# Substitutions in a minibinder against a transcriptional repressor

The target was the probable D-xylose utilization operon transcriptional repressor from Paenarthrobacter nicotinovorans.

Target sequence: MDATSKRLTRTTVASQVRDFIVMEIAQGRLPLGAPVREMEIAAQLGTSQTPVREAFRELAALGLLESRIHVGTRVRQLAEKDLVEAVPIRSALEGIAGRLAANNYHKHAEEVRGSFEAMKEVAEGGDRRVFAAASTTFHRSVVRAAENASLLRAWNALGIEVMTILAMASSDIPLDDAAESHRPIVDALEAGDPELAEHALTHHVAAYLPATAHSNGGVDAAVQAS

Starting binder sequence: NPYLRTAIATYQSFRENPSPKSQIASLKFLLRVVRSLRREDDGEDEEELASIEREAERALDAVRNGSFSEEDRQEVLRLFEQVILLALKSQ

Here is the predicted structure of the unmutated complex.
């Protein structure tokens, strides 16, 4: 086969497998953490394992599946043990993102402001899982505004949605208040102030740390007092 | 598309929560996703996205005025499914 091998169309077997798996996740037939087995998917869809493996790689890159050596592939669900380790890294990455994004905000204002407003809108519905996803979208919009592909790639690997779900499960904060707590980030970006944006993001993310890991109770008191 | 995961979560919430308040929030978010996809679209999915937007707007009005039927609900579920796949394709 020469270097000019034909490309398949958008509706390749692998893309059909991908779409099938996403719908199974969306419809709850594959819950978070559920195993997803190549041979079972291939048999169910009447295809070989090759396009299934390709779909798995794509979904893993999108953060919907994860694979571990000797454990296999599952619908992505980060364990709580990863939360404490990831929060300082997320805080550092988002601090850098805020600093860079402040210089680029005018090009990204619609996406950042839009995702902040989306977070407020979904908060009205009262579903904490939907809120966690919307919050993650907001933070991603800020990281995208940094215009640094390496930073975005590192950030995407951290499992931020799960981190937010766990934080919301341990808090009684009303969702409207949780959404509004992101306003200092938007304000700093709109002001075009890199140091203020870095500070706002670093401290917002640091509030996810367990109270015993904090040396500064002021952040926890402000979140709880709302 | 930045809204893929939120669209999946909203779809799940819409399937599970029949309250008008939850339905309104879900439909407003669906419209946000559709509009985001239309901004990204190079014309390939223009007709489909425009149709989804119109149908979602009608559904939102129906929830707000109390005329939202089970047939409407099933139609909205299909709209969400279409939007999720379109958002996935745009990745």
């Amino acid at each position: 086969m020469d270097a000019t091998s034909k490309r398949l169309t958008r509706t390749t077997v692998a893309s059909q497998v991908r779409d099938f798996i996403v719908m199974e996740i969306a419809q709850g037939r594959l819950p978070l953490g559920a195993p997803v087995r190549e041979m079972e998917i291939a048999a169910q869809l009447g295809t070989s394992q090759t396009p299934v493996r390709e779909a798995f790689r794509e979904l893993a890159a999108l953060g919907l599946l994860e694979s571990r050596i000797h454990v296999g592939t599952r619908v992505r669900q980060l364990a709580e043990k990863d939360l404490v380790e990831a929060v300082p890294i997320r805080s550092a990455l988002e601090g850098i993102a805020g600093r860079l994004a402040a210089n680029n905000y005018h090009k990204h204002a619609e996406e950042v402001r839009g995702s902040f407003e989306a977070m407020k809108e979904v908060a009205e519905g009262g579903d904490r899982r939907v809120f966690a996803a919307a919050s993650t979208t907001f933070h991603r919009s800020v990281v995208r505004a940094a215009e640094n592909a390496s930073l975005l790639r590192a950030w995407n690997a951290l499992g931020i949605e799960v981190m937010t779900i766990l934080a919301m499960a341990s808090s009684d904060i009303p969702l409207d208040d949780a959404a509004e707590s992101h306003r200092p980030i938007v304000d700093a970006l709109e002001a075009g102030d890199p140091e203020l944006a870095e500070h706002a993001l670093t401290h917002h993310v640091a509030a996810y740390l367990p109270a015993t890991a904090h040396s500064n109770g002021g952040v926890d008191a402000a979140v709880q007092a709302s | 598309n930045p809204y893929l995961r939120t669209a999946i979560a909203t779809y799940q919430s819409f399937r599970e929560n029949p309250s008008p308040k939850s339905q309104i929030a879900s439909l407003k978010f669906l419209l946000r996703v559709v509009r985001s996809l239309r901004r990204e679209d190079d014309g390939e999915d223009e007709e489909e996205l425009a149709s989804i937007e119109r149908e979602a707007e009608r559904a939102l009005d129906a929830v707000r005025n109390g005329s939202f039927s089970e047939e409407d609900r099933q139609e909205v579920l299909r709209l969400f499914e279409q939007v999720i796949l379109l958002a996935l394709k745009s990745q």

All structures and binding outcomes were predicted by computation, not measured in an assay.

## Q to S at position 91

The starting binder served as the first template. Its terminal Q91 rested against target L62. With serine substituted, binding was predicted to persist essentially unchanged. S91 still touched that leucine, suggesting that the longer side chain was dispensable. The template was retained.

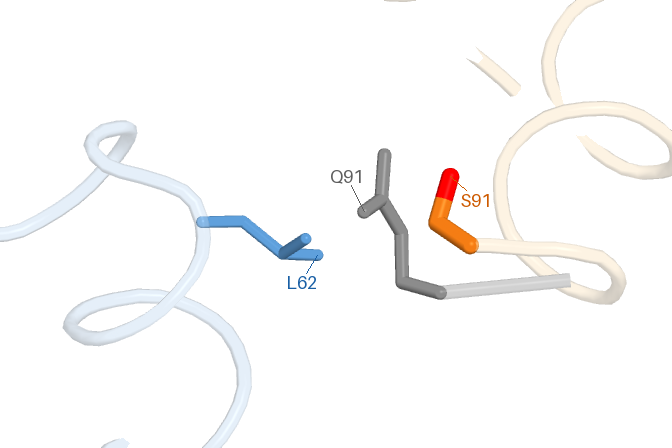
Q to S at position 91 beside target L62, with the old side chain gray, the new one orange and the target blue. Throughout, dashed lines are the polar contacts of just the one model drawn; a bond that most other predictions lack is treated as absent in the text.

## S to N at position 22 and Q to S at position 91

This candidate repeated the substitution beside target L62 and also replaced binder S22, which grazed target G125 from helix 2. It was predicted to bind on par with the template and was not adopted. Binder N22 reached target D127 in a shifted pose, while S91 kept the terminal contact. Gains and losses elsewhere may have balanced.

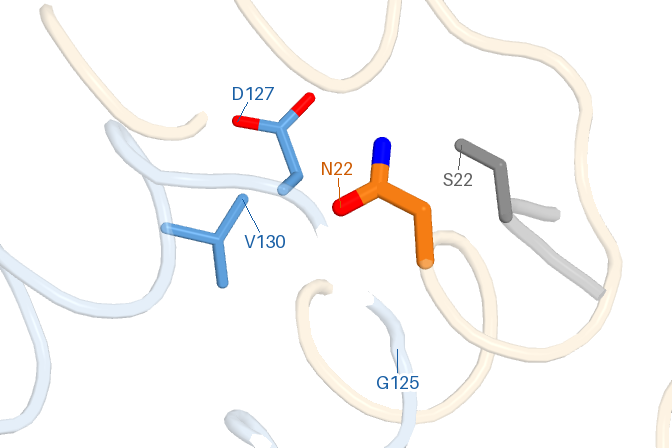
S to N at position 22, with target G125, D127 and V130.

## T to Y at position 6 and R to Y at position 32

Binder T6, in helix 1, hydrogen-bonded to target T137 and the backbone of A133 and A134. Binder R32, in helix 2, touched target G114 and A118 and formed a salt bridge with E121. With both tyrosines, the modelled association seemed to deteriorate, and the template stood. No reliable pose emerged. Crowding by the rings or loss of the salt bridge was plausible, but neither substitution could be blamed individually.

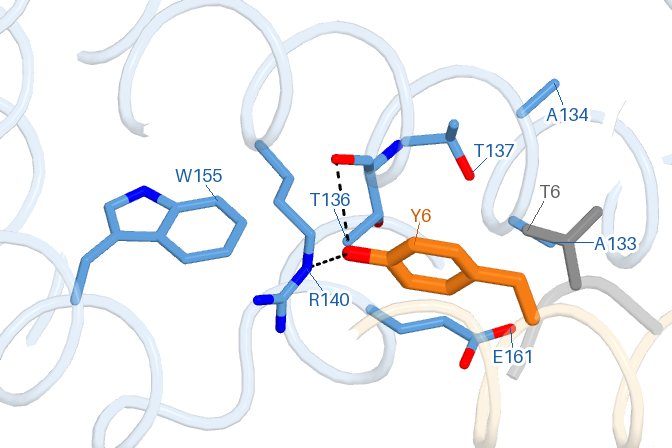
T to Y at position 6, with target residues including A133, A134 and T137.

## T to L at position 6

Binder T6, nestled against target A133 and A134, was next replaced alone. Predicted binding was about the same, so the template remained. Leucine kept those contacts and reached target V122, perhaps making up for the lost hydrogen bonds with nonpolar packing.

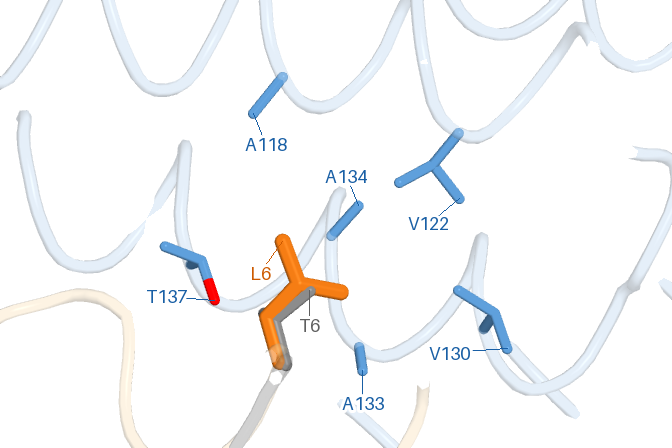
T to L at position 6, with target residues including V122, A133 and A134.

## E to D at position 16

Binder E16, in helix 1, had no consistent target partner. When aspartate replaced it, binding was expected to strengthen slightly, and this candidate became the template. D16, equally charged but shorter, also lacked a partner. Binder R32 gained contact with target E117 and binder K28 lost target E121, which did not clearly explain the gain.

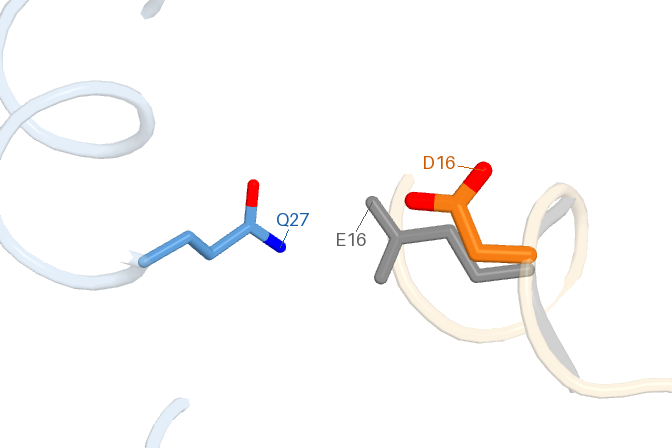
E to D at position 16 with target Q27, the old binder overlaid on the new pose.

## R to H at position 5

In this template, R5 of helix 1 formed a salt bridge with target E161. Histidine gave a likely better binder in the prediction and was carried forward. H5 still lay against target E161 and hydrogen-bonded to the backbone of target L62. The compact ring may have fitted this site well enough to outweigh the lost charge pair.

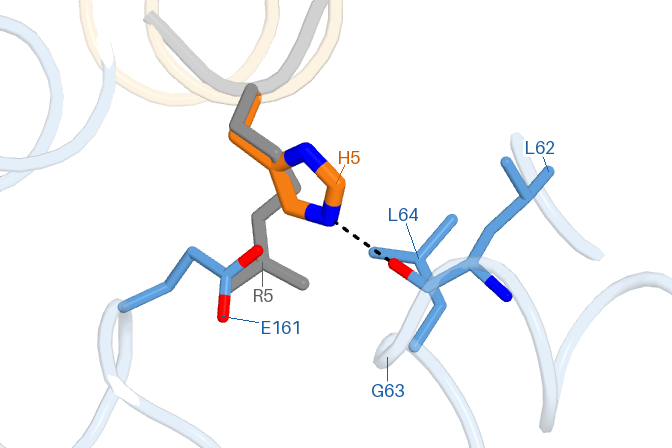
R to H at position 5 with target L62, G63, L64 and E161, the old binder overlaid on the new pose.

## S to R at position 13

Binder S13, in helix 1, hydrogen-bonded to target D127. With arginine, the computed association seemed to worsen, and serine stayed. R13 touched target D127 and V130 but formed neither that bond nor a salt bridge. An opposite charge apparently could not replace a well-placed hydroxyl.

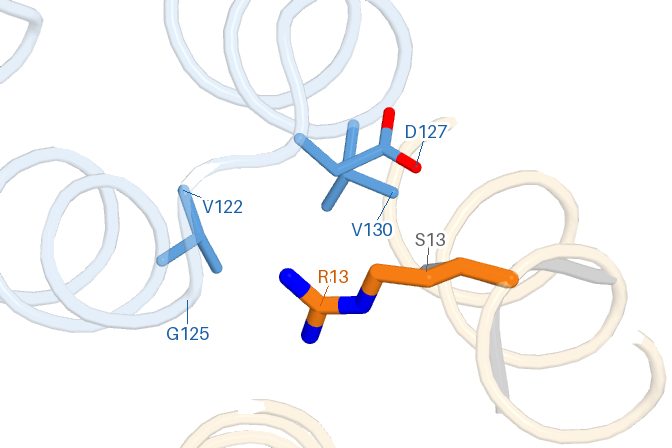
S to R at position 13, with target V122, G125, D127 and V130.

## T to V at position 6

Binder T6 still hydrogen-bonded to target T137 and the A133 backbone. In predicted binding, the valine candidate was essentially unchanged, and it was set aside. Valine, shaped like threonine but lacking its hydroxyl, kept the packing against target A133 and A134. As with leucine, the hydrogen bonds appeared dispensable.

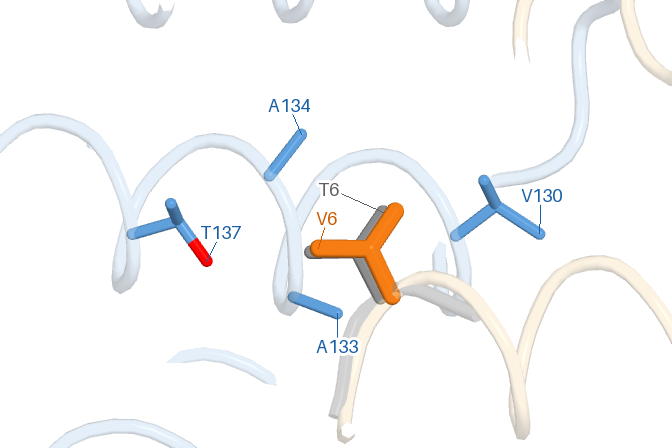
T to V at position 6, with target V130, A133, A134 and T137.

## S to T at position 69 and L to A at position 88

Binder S69 lay in a loop without lasting target contact, whereas L88, in helix 4, leaned on target R18 and V22. With both substitutions applied, binding probably weakened in the prediction, and the template was kept. T69 remained unengaged, and A88 only brushed the target. Lost nonpolar packing was the likelier cause, although neither change was tested alone.

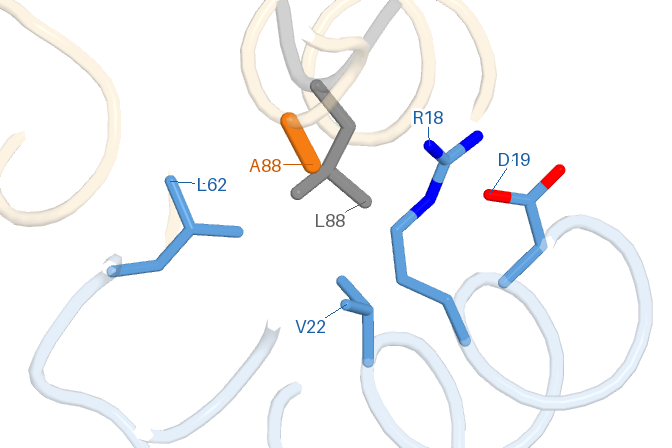
L to A at position 88, with target R18, D19, V22 and L62.

## T to V at position 10, S to N at position 22 and Q to D at position 23

Binder T10, in helix 1, grazed target V130. In binder helix 2, S22 skimmed target G125 and Q23 had no regular partner. This candidate was predicted to be a far better binder and became the template.

Binder V10 lightly touched target V122 and V130, N22 and D23 behaved like their predecessors, and binder L88 gained contact with target D19. Valine may have suited its nonpolar neighbours, but such small changes did not explain so large a gain or single out one substitution.

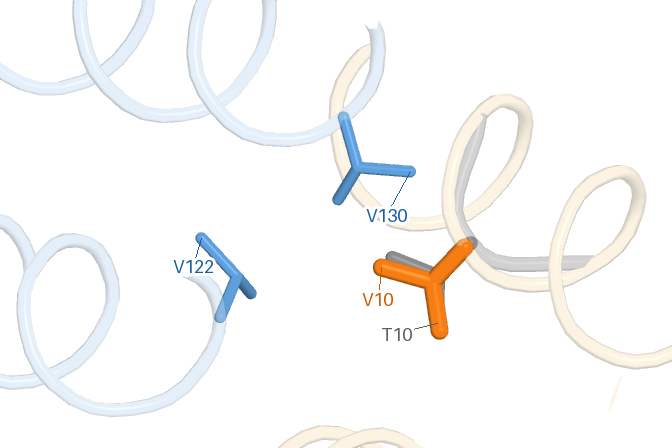
T to V at position 10, with target V122 and V130.

## P to I at position 2 and A to G at position 56

P2, in the binder's opening loop, touched target E111, while binder A56 in helix 3 made no persistent contact. With these substitutions, the modelled association seemed to improve, and both entered the template. The pose shifted, placing I2 against target R140, W155 and N156, while G56 stayed unengaged. Isoleucine may have packed more favorably at this new site, though an indirect effect of glycine remained possible.

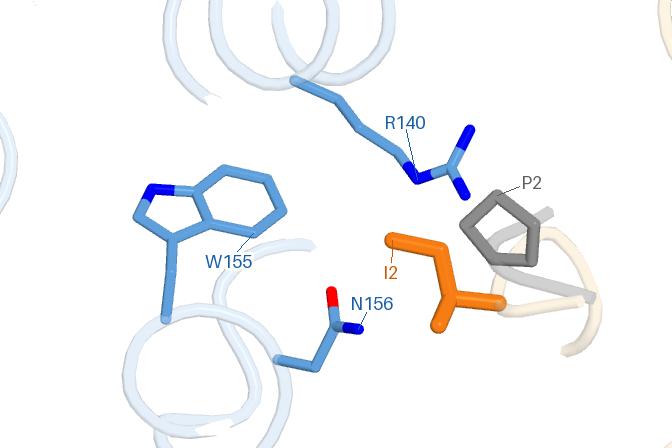
P to I at position 2 with target R140, W155 and N156, the old binder overlaid on the new pose.

## F to V at position 29

Binder F29, in helix 2, pressed against target A133. Predicted binding of the valine candidate was severely impaired, so phenylalanine stayed. V29 scarcely reached target V122, V130, A133 and A134. The large ring had probably filled space over this nonpolar patch that valine could not span.

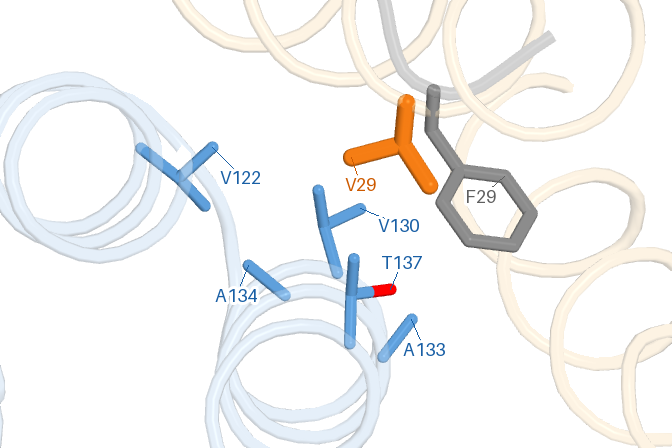
F to V at position 29, with target V122, V130, A133, A134 and T137.

## I to Y at position 2, E to Q at position 81 and Q to W at position 91

Binder I2 lay against target R140, W155 and N156, and binder Q91 against target L62. Binder E81, in helix 4, touched target M23 and hydrogen-bonded to Q27. When all three were replaced, binding was expected to weaken, and the template stood.

In a shifted pose, Y2 met target E111 instead. Q81 kept its packing but lost the hydrogen bond, and W91 found no additional partner. Either the displaced loop or the missing bond could have contributed.

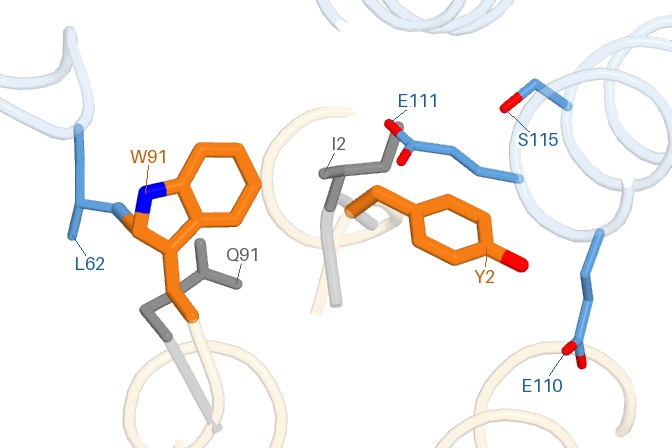
I to Y at position 2 and Q to W at position 91 with target L62, E110, E111 and S115, the old binder overlaid on the new pose.

## S to V at position 13

Binder S13 now touched target R129 while still hydrogen-bonding to D127. Valine gave a far poorer binder in the prediction and was discarded. The pose moved, and V13 met target D127 and V130 without the hydrogen bond. Arginine had lost the same bond, supporting the inference that the small hydroxyl side chain mattered.

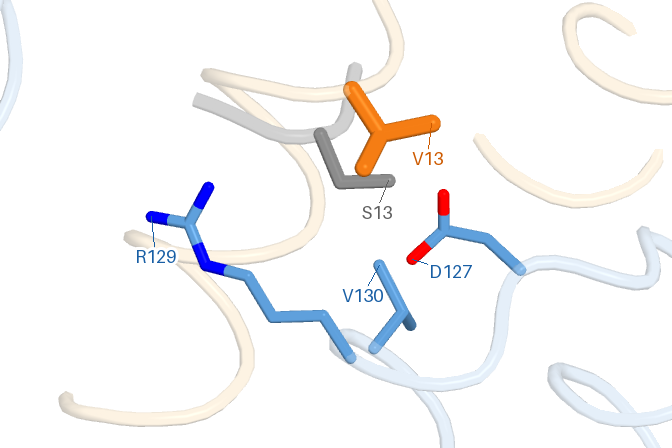
S to V at position 13, with target D127, R129 and V130.

## E to R at positions 48 and 55 and Q to S at position 91

Binder E48 and E55, in helix 3, had no stable target contacts, and Q91 touched target L62. With these substitutions, the computed association seemed to improve slightly, and all were kept. Neither arginine engaged the target, and S91 preserved the terminal contact. Since that serine alone had earlier been neutral, the added positive charge may have helped indirectly, but the contacts offered no explanation.

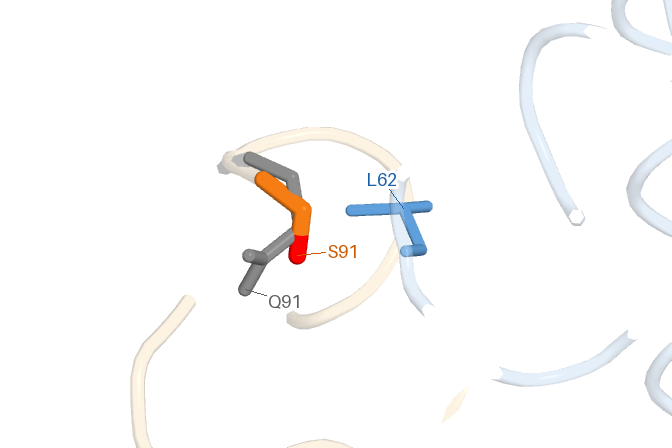
Q to S at position 91, with target L62.

## The final design and what the target wants

That last candidate was the best overall, predicted to bind far better than the starting design, with a confidently modelled interface. It carried the new residues I2, H5, V10, D16, N22, D23, R48, R55, G56 and S91.

Final binder sequence: NIYLHTAIAVYQSFRDNPSPKNDIASLKFLLRVVRSLRREDDGEDEERLASIERRGERALDAVRNGSFSEEDRQEVLRLFEQVILLALKSS

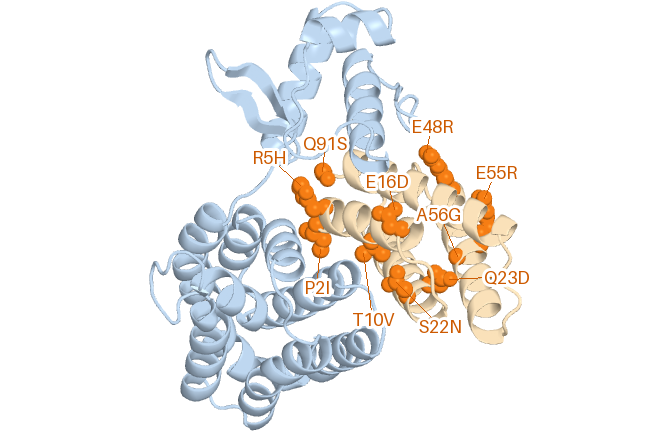
The final complex, with the target pale blue, the binder pale orange and side chains differing from the start as orange spheres.

The predictions favored an interface built on binder helices 1, 2 and 4. The clearest preferences were histidine at position 5, bonding to the backbone of target L62; a small hydroxyl at 13, bonding to target D127; and a large nonpolar ring at 29, covering target A133. Aspartate at 16 was slightly preferred and formed a salt bridge with target R129 in the final model.

Combined substitutions gave less certain support for isoleucine at 2 against target R140, valine at 10 against target V130, glutamate at 81 bonding to target Q27, and leucine at 88 against target R18 and V22. Binder V10 arrived with N22 and D23 in the largest predicted gain, so the evidence favored them as a set.

Binder position 6 tolerated threonine, valine or leucine, and position 91 glutamine or serine. The predictions argued against arginine or valine at 13, shrinking position 29 and probably 88, and introducing bulky aromatics in the combinations tried at 6 and 32 or at 2 and 91.